Scientist: This site on an M67 family peptidase from Bacillaceae mixes oily and aromatic side chains with charged ones. How does a 65-residue minibinder cover the first kind while accommodating the second?

The target is: MDQNKKKQVCFLWKEAYDEMIRHCLQASPLEACGLLSGKGSSCEKVWRMINVEKSELSFAMDLGEMDRTFAAMKLADHKFTGIYHSHPTALPIPSDEDIRHSIYPHAFYFIISLKEPKPQVACYLIDQLEAAEVEIVIL

The starting binder is: MGEELKERFLEENLKQFGDDAEEQRELAEEIADRFLGDAEDEEKAERAFSQAAMHLRLWFLQRQQ

Modelled complex:
Amino acid sequence: MDQNKKKQVCFLWKEAYDEMIRHCLQASPLEACGLLSGKGSSCEKVWRMINVEKSELSFAMDLGEMDRTFAAMKLADHKFTGIYHSHPTALPIPSDEDIRHSIYPHAFYFIISLKEPKPQVACYLIDQLEAAEVEIVIL
Amino acid sequence: MGEELKERFLEENLKQFGDDAEEQRELAEEIADRFLGDAEDEEKAERAFSQAAMHLRLWFLQRQQ
């Protein structure tokens, strides 16, 4: 057994799982994006964010909305625990660009693919330009 | 376009870091190089600028928790 390989698990509340999917479906064919928060390391609440790119292939968030969302997280006694975006037409695998752009290695990175009729959700931790898929445990 | 865009990015985005500016400058420069170095036209440059700013702001916000 490889001592350097550890299985990582993300605890994701059912309501947050459903909210991410609902948002991504409603935004299709544009990419949706958002943030997740919780009291510990779990992903308990979704904060939908406006995709200011208004694009099917890319996303960016408004800086002011991000500031207000983090303030709202603090008021809820939550910490930022994850980020998500959708792939309307690609598999739920981070692109080279997604990997190159991530600089928050302790946040869970969700990708929701709408390529198939049933949405597919995958979760990663991205560190030092490498993505490691983690198991999602829905609570 | 490249050098001027990078300088503007740093000027606009380093202010949010306050006293941590030296450490954050190295990160901000790395982010600028990753995002802005491939911009071929004004539209791509604007998108790259926005994406770089978003990721840098998110990094800063999560450190404040």
């Amino acid at each position: 057994m490889d001592q350097n390989k550890k299985k990582q698990v993300c605890f994701l509340w059912k309501e947050a799982y459903d909210e991410m999917i609902r948002h991504c479906l409603q935004a299709s064919p544009l990419e949706a994006c958002g943030l997740l928060s919780g009291k510990g390391s779990s992903c308990e609440k979704v904060w939908r964010m406006i995709n200011v790119e208004k694009s099917e292939l890319s996303f960016a968030m408004d800086l002011g909305e991000m500031d207000r969302t983090f303030a709202a997280m603090k008021l809820a006694d939550h910490k930022f625990t994850g980020i998500y975006h959708s792939h309307p037409t690609a598999l739920p695998i981070p692109s080279d660009e997604d990997i190159r752009h991530s600089i928050y290695p302790h946040a869970f990175y969700f990708i929701i693919s709408l390529k198939e009729p049933k949405p597919q959700v995958a979760c990663y931790l991205i560190d030092q330009l490498e993505a490691a898929e983690v198991e999602i445990v829905i609570l | 376009m490249g050098e001027e865009l990078k300088e503007r990015f740093l000027e606009e985005n380093l202010k949010q870091f306050g006293d941590d500016a030296e450490e954050q400058r190295e990160l901000a420069e790395e982010i600028a190089d990753r995002f802005l170095g491939d911009a071929e036209d004004e539209e791509k440059a604007e998108r790259a600028f926005s994406q770089a700013a978003m990721h840098l702001r998110l990094w800063f916000l999560q450190r404040q928790q």

Colleague: It lays its third helix across the site, with support from its second. All structures and binding outcomes here are computed predictions, not measurements.

Scientist: Would His55Phe/Leu58Lys bind any differently from the starting design?

Colleague: Yes, far more weakly, by prediction. In the binder's third helix, His55 hydrogen-bonds to target Tyr104 and the His101 backbone, while Leu58 nestles among target Met66, Phe70, Phe80 and Tyr104. The variant cannot be placed reliably. Burying a charge is a plausible cause, though both positions change together.

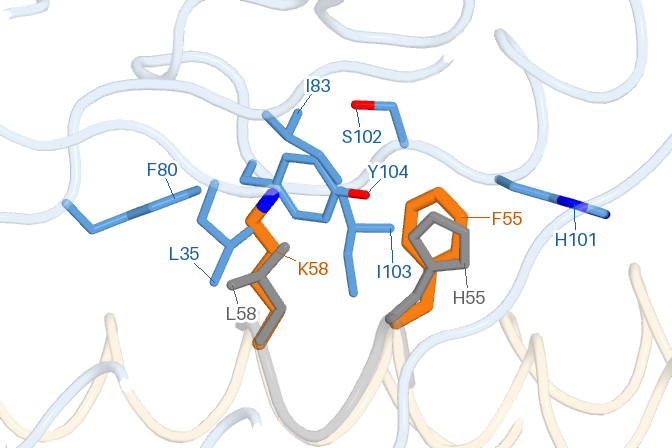
Leu58Lys/His55Phe is overlaid on the earlier pose near target Phe80, His101 and Tyr104, with old side chains gray, new ones orange and target residues blue. Throughout, dashed lines are the polar contacts of just the one model drawn; some don't hold up in repeat predictions, and the text doesn't count them.

Scientist: Does Ser50Arg/Gln62Ile tend to improve or spoil binding?

Colleague: It tends to improve predicted binding, and this becomes the working design. On the third helix, Ser50 only grazes target Ala60, whereas Arg50 forms a salt bridge with target Glu53. Gln62 meets only target Phe80, while Ile62 also reaches Phe70 and Tyr104. Either the charge pairing or the added hydrophobic cover could be responsible.

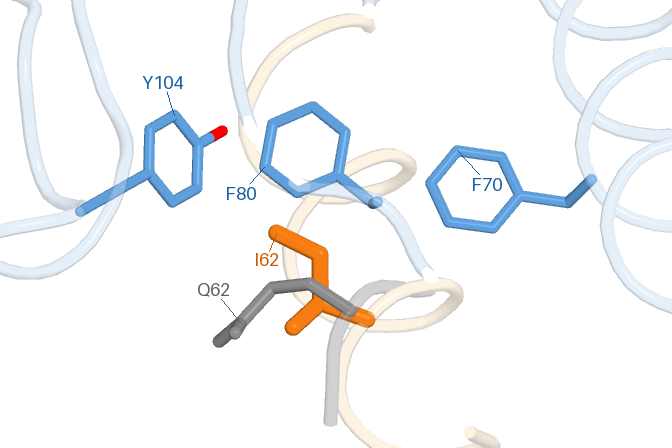
Gln62Ile is shown with target Phe70, Phe80 and Tyr104.

Scientist: Does binding get worse or better with Leu5Ala/Arg57Thr?

Colleague: Worse, the prediction says. Position 5, in the first helix, has no lasting target contact either way. Thr57 keeps the arginine's contact with target Leu63 and Met66 but loses its salt bridge to Asp67, which probably explains the decline.

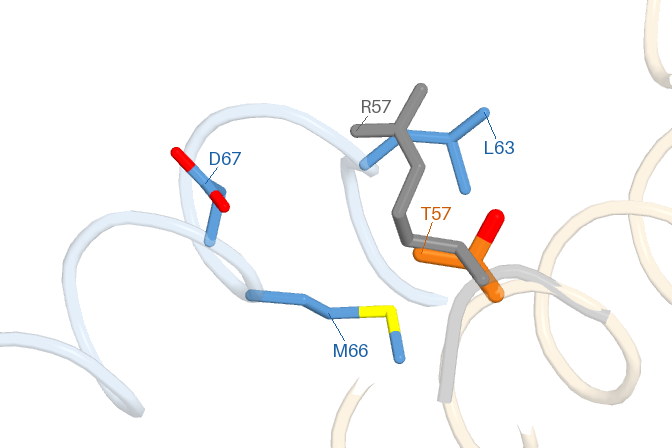
Arg57Thr is shown with target Leu63, Met66 and Asp67.

Scientist: Is Arg34His/Arg50Pro expected to increase affinity?

Colleague: No, a decrease is expected. His34, in the second helix, retains part of the arginine's hydrogen bonding to target Arg100. Pro50 gives up the bridge to target Glu53, and binder Gln51 loses its hydrogen bond to the target's Phe59 backbone. Proline may also distort the helix.

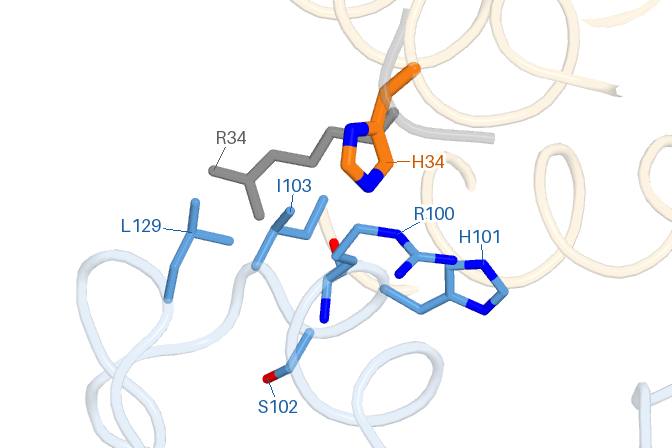
Arg34His is shown with target Arg100, His101 and Ile103.

Scientist: Would Arg57Gln/Ile62Gln bind any differently from the working design?

Colleague: Yes, more weakly, as modelled. Gln57 swaps the salt bridge with target Asp67 for a hydrogen bond, and Gln62 keeps target Phe80 but lets go of Phe70 and Tyr104. Both losses could contribute.

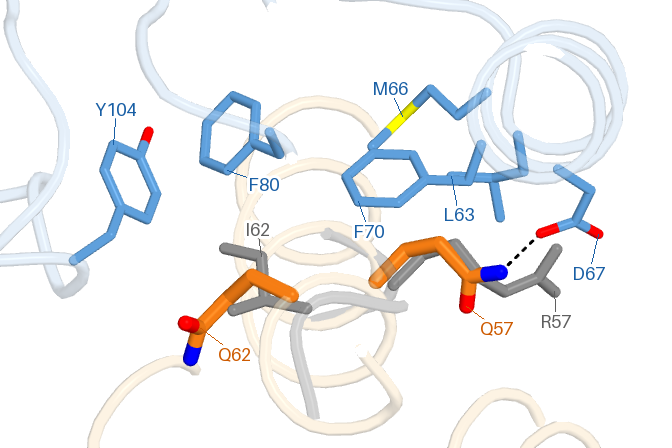
Arg57Gln/Ile62Gln is shown with target Asp67, Phe70, Phe80 and Tyr104.

Scientist: Does Ala53Leu/Leu58Tyr help or spoil binding?

Colleague: It tends to spoil predicted binding. Position 53 just brushes target Leu63 either way. Tyr58 loses the leucine's contact with target Met66, and binder Met54 and Ile62 come off target Phe59 and Phe70, respectively. The larger, more polar ring may unsettle its neighbours.

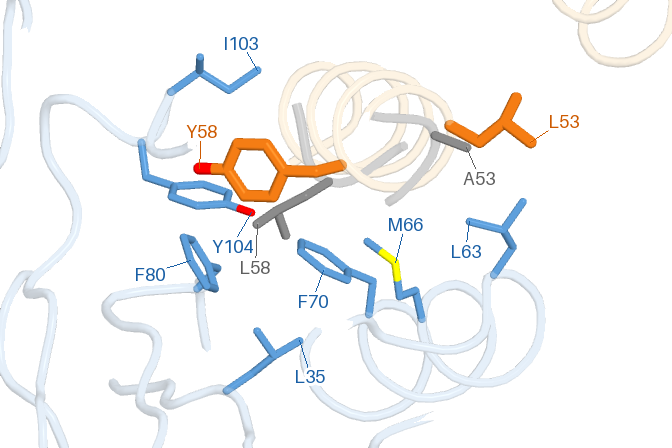
Leu58Tyr/Ala53Leu is shown with target Leu63, Met66, Phe70 and Phe80.

Scientist: Is binding worse or better with Arg47Glu/Leu58Trp?

Colleague: Most likely worse, by prediction. Arg47 pairs with target Glu53, whereas Glu47, despite a hydrogen bond to target Ser58, puts negative charge near Glu53 and Glu97. Trp58 reaches target Ile83 but leaves Tyr104. Repulsion, bulk or both may be at fault.

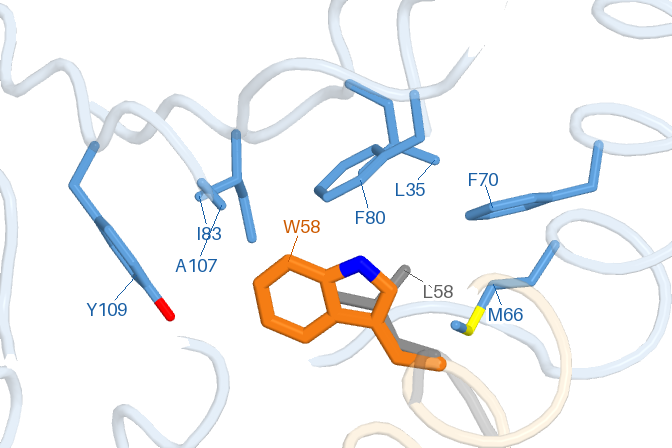
Leu58Trp is shown with target Met66, Phe70, Phe80 and Ile83.

Scientist: Should Phe35His/Arg57Tyr raise affinity?

Colleague: No, it is expected to fall. His35, in the second helix, stays against target His101 and adds a hydrogen bond. Tyr57 still meets target Leu63 and Met66 but offers Asp67 a hydrogen bond in place of a salt bridge, again suggesting that the charge matters.

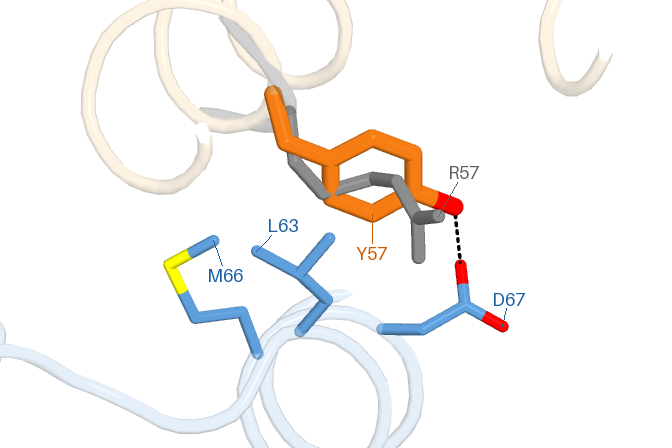
Arg57Tyr is shown with target Leu63, Met66 and Asp67.

Scientist: Would Arg47Lys/Leu58Arg change how tightly the binder holds?

Colleague: Yes, predicted binding is far weaker. Arg47's bridge to target Glu53 and Leu58's hydrophobic contacts give way to a complex too uncertain to read. Lysine preserves the charge at 47, so I suspect the arginine entering an oily pocket.

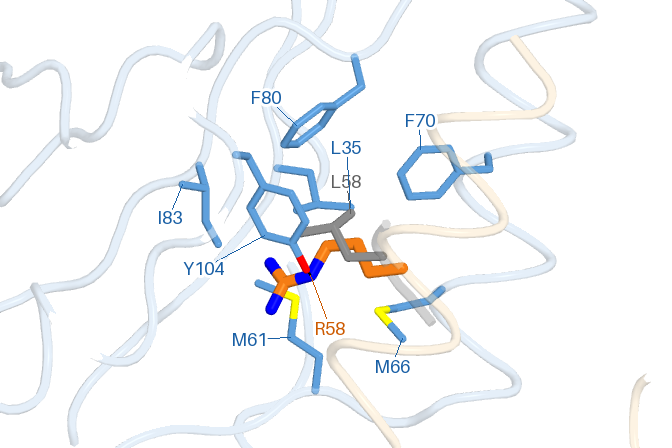
Leu58Arg is shown with target Met66, Phe70, Phe80 and Tyr104.

Scientist: Does Arg50Lys/Arg57Tyr tend to improve binding or harm it?

Colleague: It tends to harm modelled binding. Lys50 hardly reaches target Glu53, and Tyr57 again hydrogen-bonds to target Asp67, so both salt bridges disappear. Binder Leu58 also shifts from target Phe80 to Leu35. Lysine may lack the reach or geometry of arginine here.

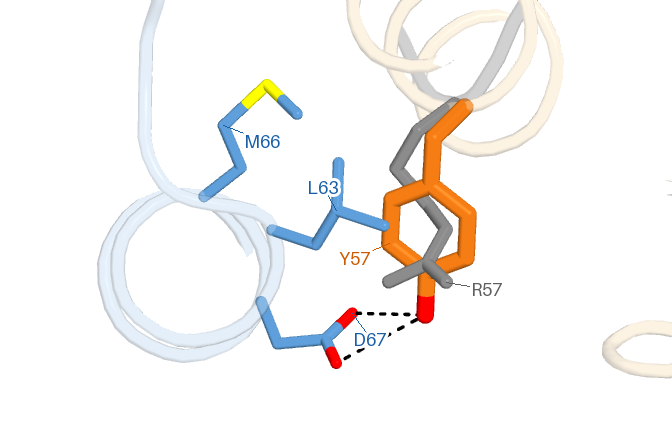
Arg57Tyr is shown beside target Leu63, Met66 and Asp67.

Scientist: Does Ala53Phe/Ile62Trp make binding worse or better?

Colleague: Worse, as computed. Phe53, like alanine, only skims target Leu63. Trp62 keeps target Phe80 and finds His106 but abandons Phe70 and Tyr104, perhaps because it is too large for the isoleucine's niche.

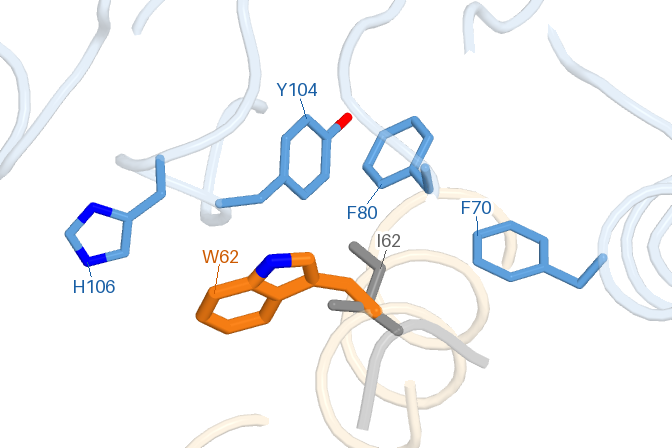
Ile62Trp is shown with target Phe70, Phe80, Tyr104 and His106.

Scientist: Is Arg34His/Ile62Val expected to increase affinity?

Colleague: No, essentially no change is expected. His34 again keeps part of the bonding to target Arg100, and Val62 touches the same aromatic rings as isoleucine, so a smaller branched side chain seems sufficient. Binder His55 parts from target Tyr104 without evident net cost.

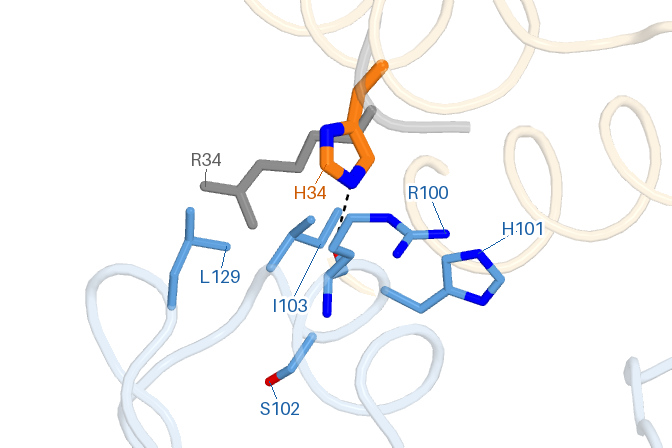
Arg34His is shown beside target Arg100, His101 and Ile103.

Scientist: Would Arg50Val/Leu58Val bind any differently?

Colleague: Yes, far more weakly, by prediction. Val50 cannot bridge to target Glu53, and Val58 keeps target Met66 and Tyr104 but falls short of Phe70 and Phe80. An underfilled pocket probably compounds the lost charge pair.

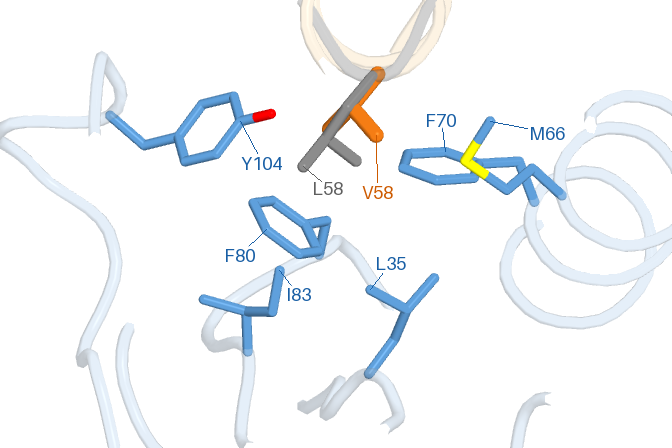
Leu58Val is shown with target Met66, Phe70, Phe80 and Tyr104.

Scientist: Does Ile31Met/Leu56Phe improve or spoil binding?

Colleague: It seems to do neither in the prediction, so it is not kept. Met31 rests on target Ile103 from the second helix, as isoleucine does. Phe56 only grazes that residue, where leucine has no steady contact.

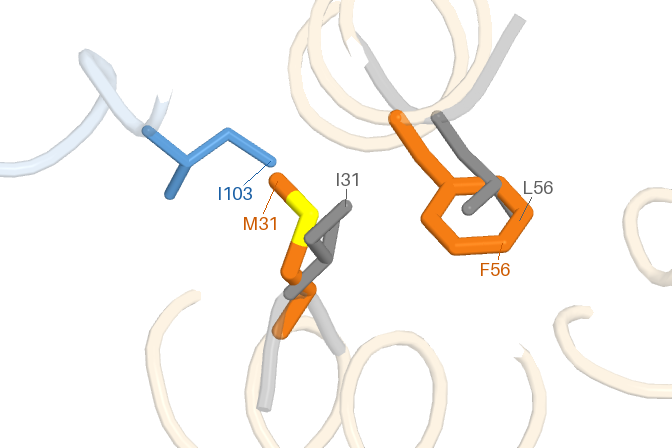
Ile31Met/Leu56Phe is shown with target Ile103.

Scientist: Does binding get worse or better with Gln16Arg/Gln24Met?

Colleague: Better, the prediction says, and both replacements join the working design. Neither glutamine holds onto the target. Arg16 now reaches from the first helix to target Leu63, while Met24, in the second, makes no lasting contact. Extra cover for that leucine may help, but neither replacement is tested alone.

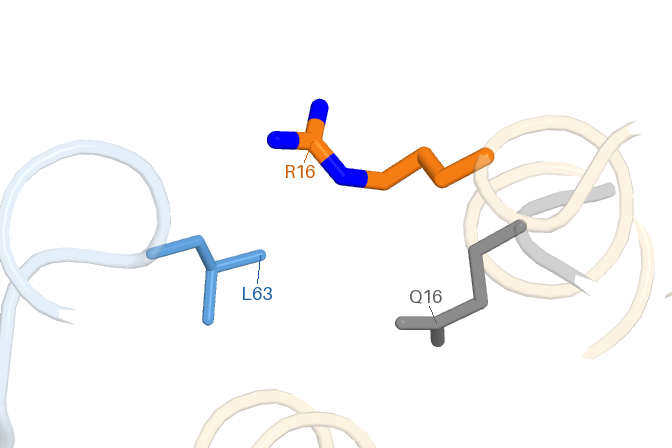
Gln16Arg is shown with target Leu63.

Scientist: Should Lys44Leu/Ala48Arg increase affinity?

Colleague: No, no real change is expected, and the working design stands. Neither original third-helix residue engages the target, nor does Leu44. Arg48 comes near the like charge of target Arg100, apparently with little penalty.

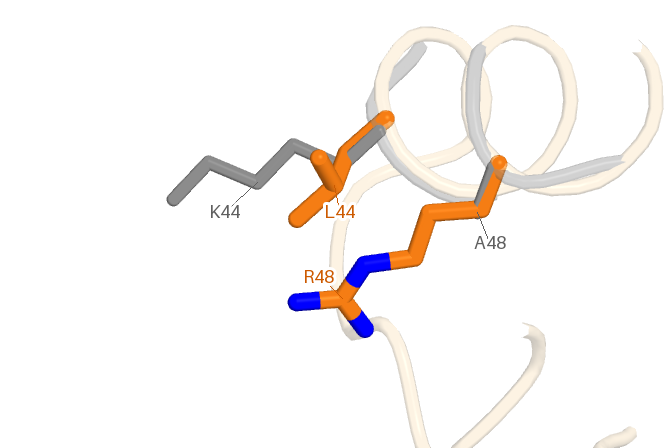
Ala48Arg/Lys44Leu is shown with no target residue close enough to draw.

Scientist: Would Asn13Gln/His55Ala bind differently from the working design?

Colleague: No, essentially no differently, as modelled, so it is set aside. Position 13, in the first helix, stays off the interface. Ala55 loses the histidine's side-chain contacts with target His101 and Tyr104, though its backbone hydrogen-bonds to Tyr104. The ring appears dispensable, which points toward Lys58 as the trouble in His55Phe/Leu58Lys.

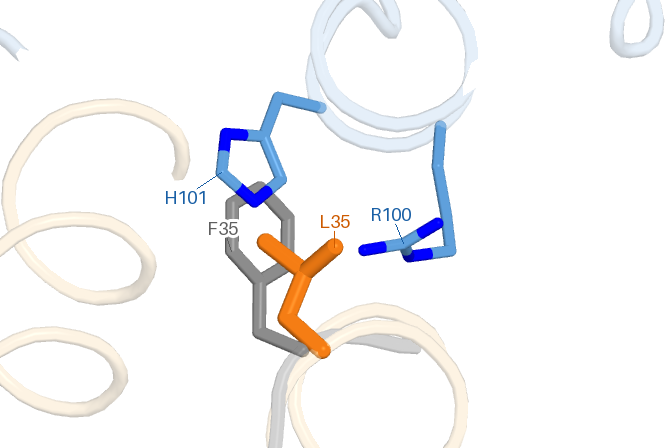
Phe35Leu is shown with target Arg100 and His101.

Scientist: Taking Asn13Gln/Phe35Leu, which precedes that His55Ala variant in the series, does it improve or spoil binding?

Colleague: It seems to do neither, by prediction, and is not carried forward. Position 13 again makes no steady contact. Leu35 keeps the phenylalanine's contact with target His101 and adds Arg100, so, as with His55Ala, an aromatic ring appears unnecessary.

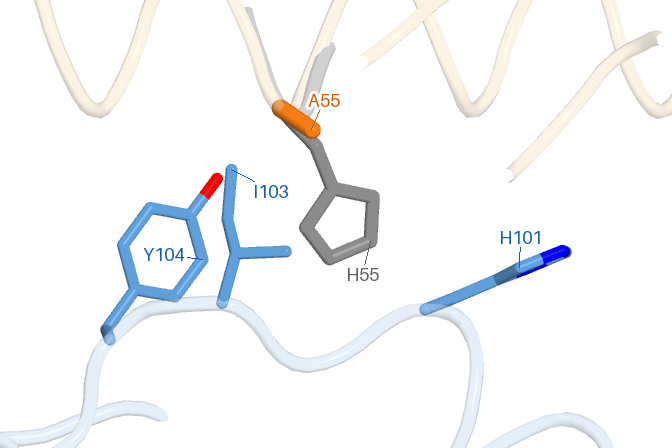
His55Ala is shown with target His101, Ile103 and Tyr104.

Scientist: Is binding worse or better with Arg34Leu/Phe35Thr?

Colleague: Most likely neither, as computed, and the working design stays. Arg34 lies against target Arg100 and Ile103, whereas Leu34 bonds to Arg100 through its own backbone. Thr35 still touches target His101. This edge seems tolerant.

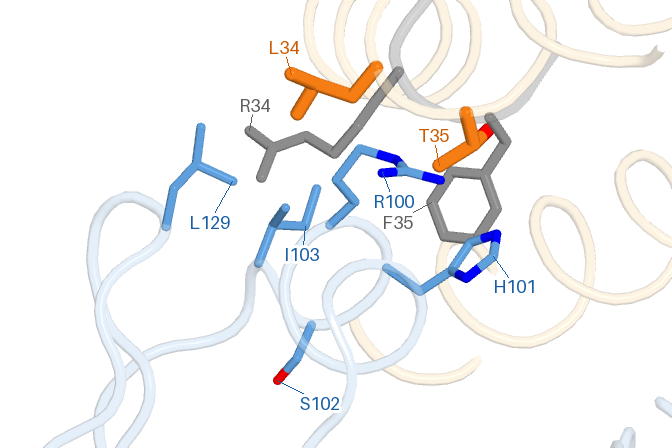
Arg34Leu/Phe35Thr is shown with target Arg100, His101 and Ile103.

Scientist: Which design comes out best overall?

Colleague: The one carrying Gln16Arg/Gln24Met/Ser50Arg/Gln62Ile. It is predicted to bind far better than the start, with a confidently modelled interface.

Its sequence is: MGEELKERFLEENLKRFGDDAEEMRELAEEIADRFLGDAEDEEKAERAFRQAAMHLRLWFLIRQQ

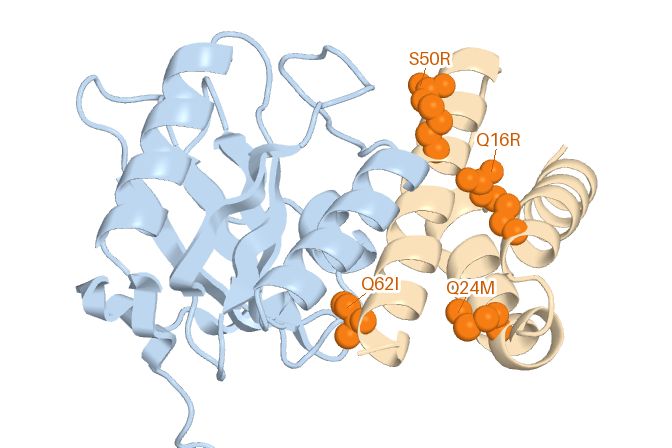
The final complex shows the target in pale blue, the binder in pale orange and side chains changed from the start as orange spheres.

Scientist: What does this target want from a binder?

Colleague: The predictions favor a helix with closely fitted hydrophobic side chains, though paired replacements make each assignment an inference. Binder Leu58 and an isoleucine or valine at 62 cover target Phe70, Phe80 and Tyr104, supported by binder Met54, Trp59 and Leu61. Around them, the predictions favor arginines at 50 and 57 for target Glu53 and Asp67, and possibly at 16 for target Leu63. Binder positions 31, 34, 35 and 55 allow some variation. They disfavor charge at 58 above all, as well as a smaller or bulkier residue there, glutamine or tryptophan at 62, an acid at 47, and losing the salt bridges at 50 and 57.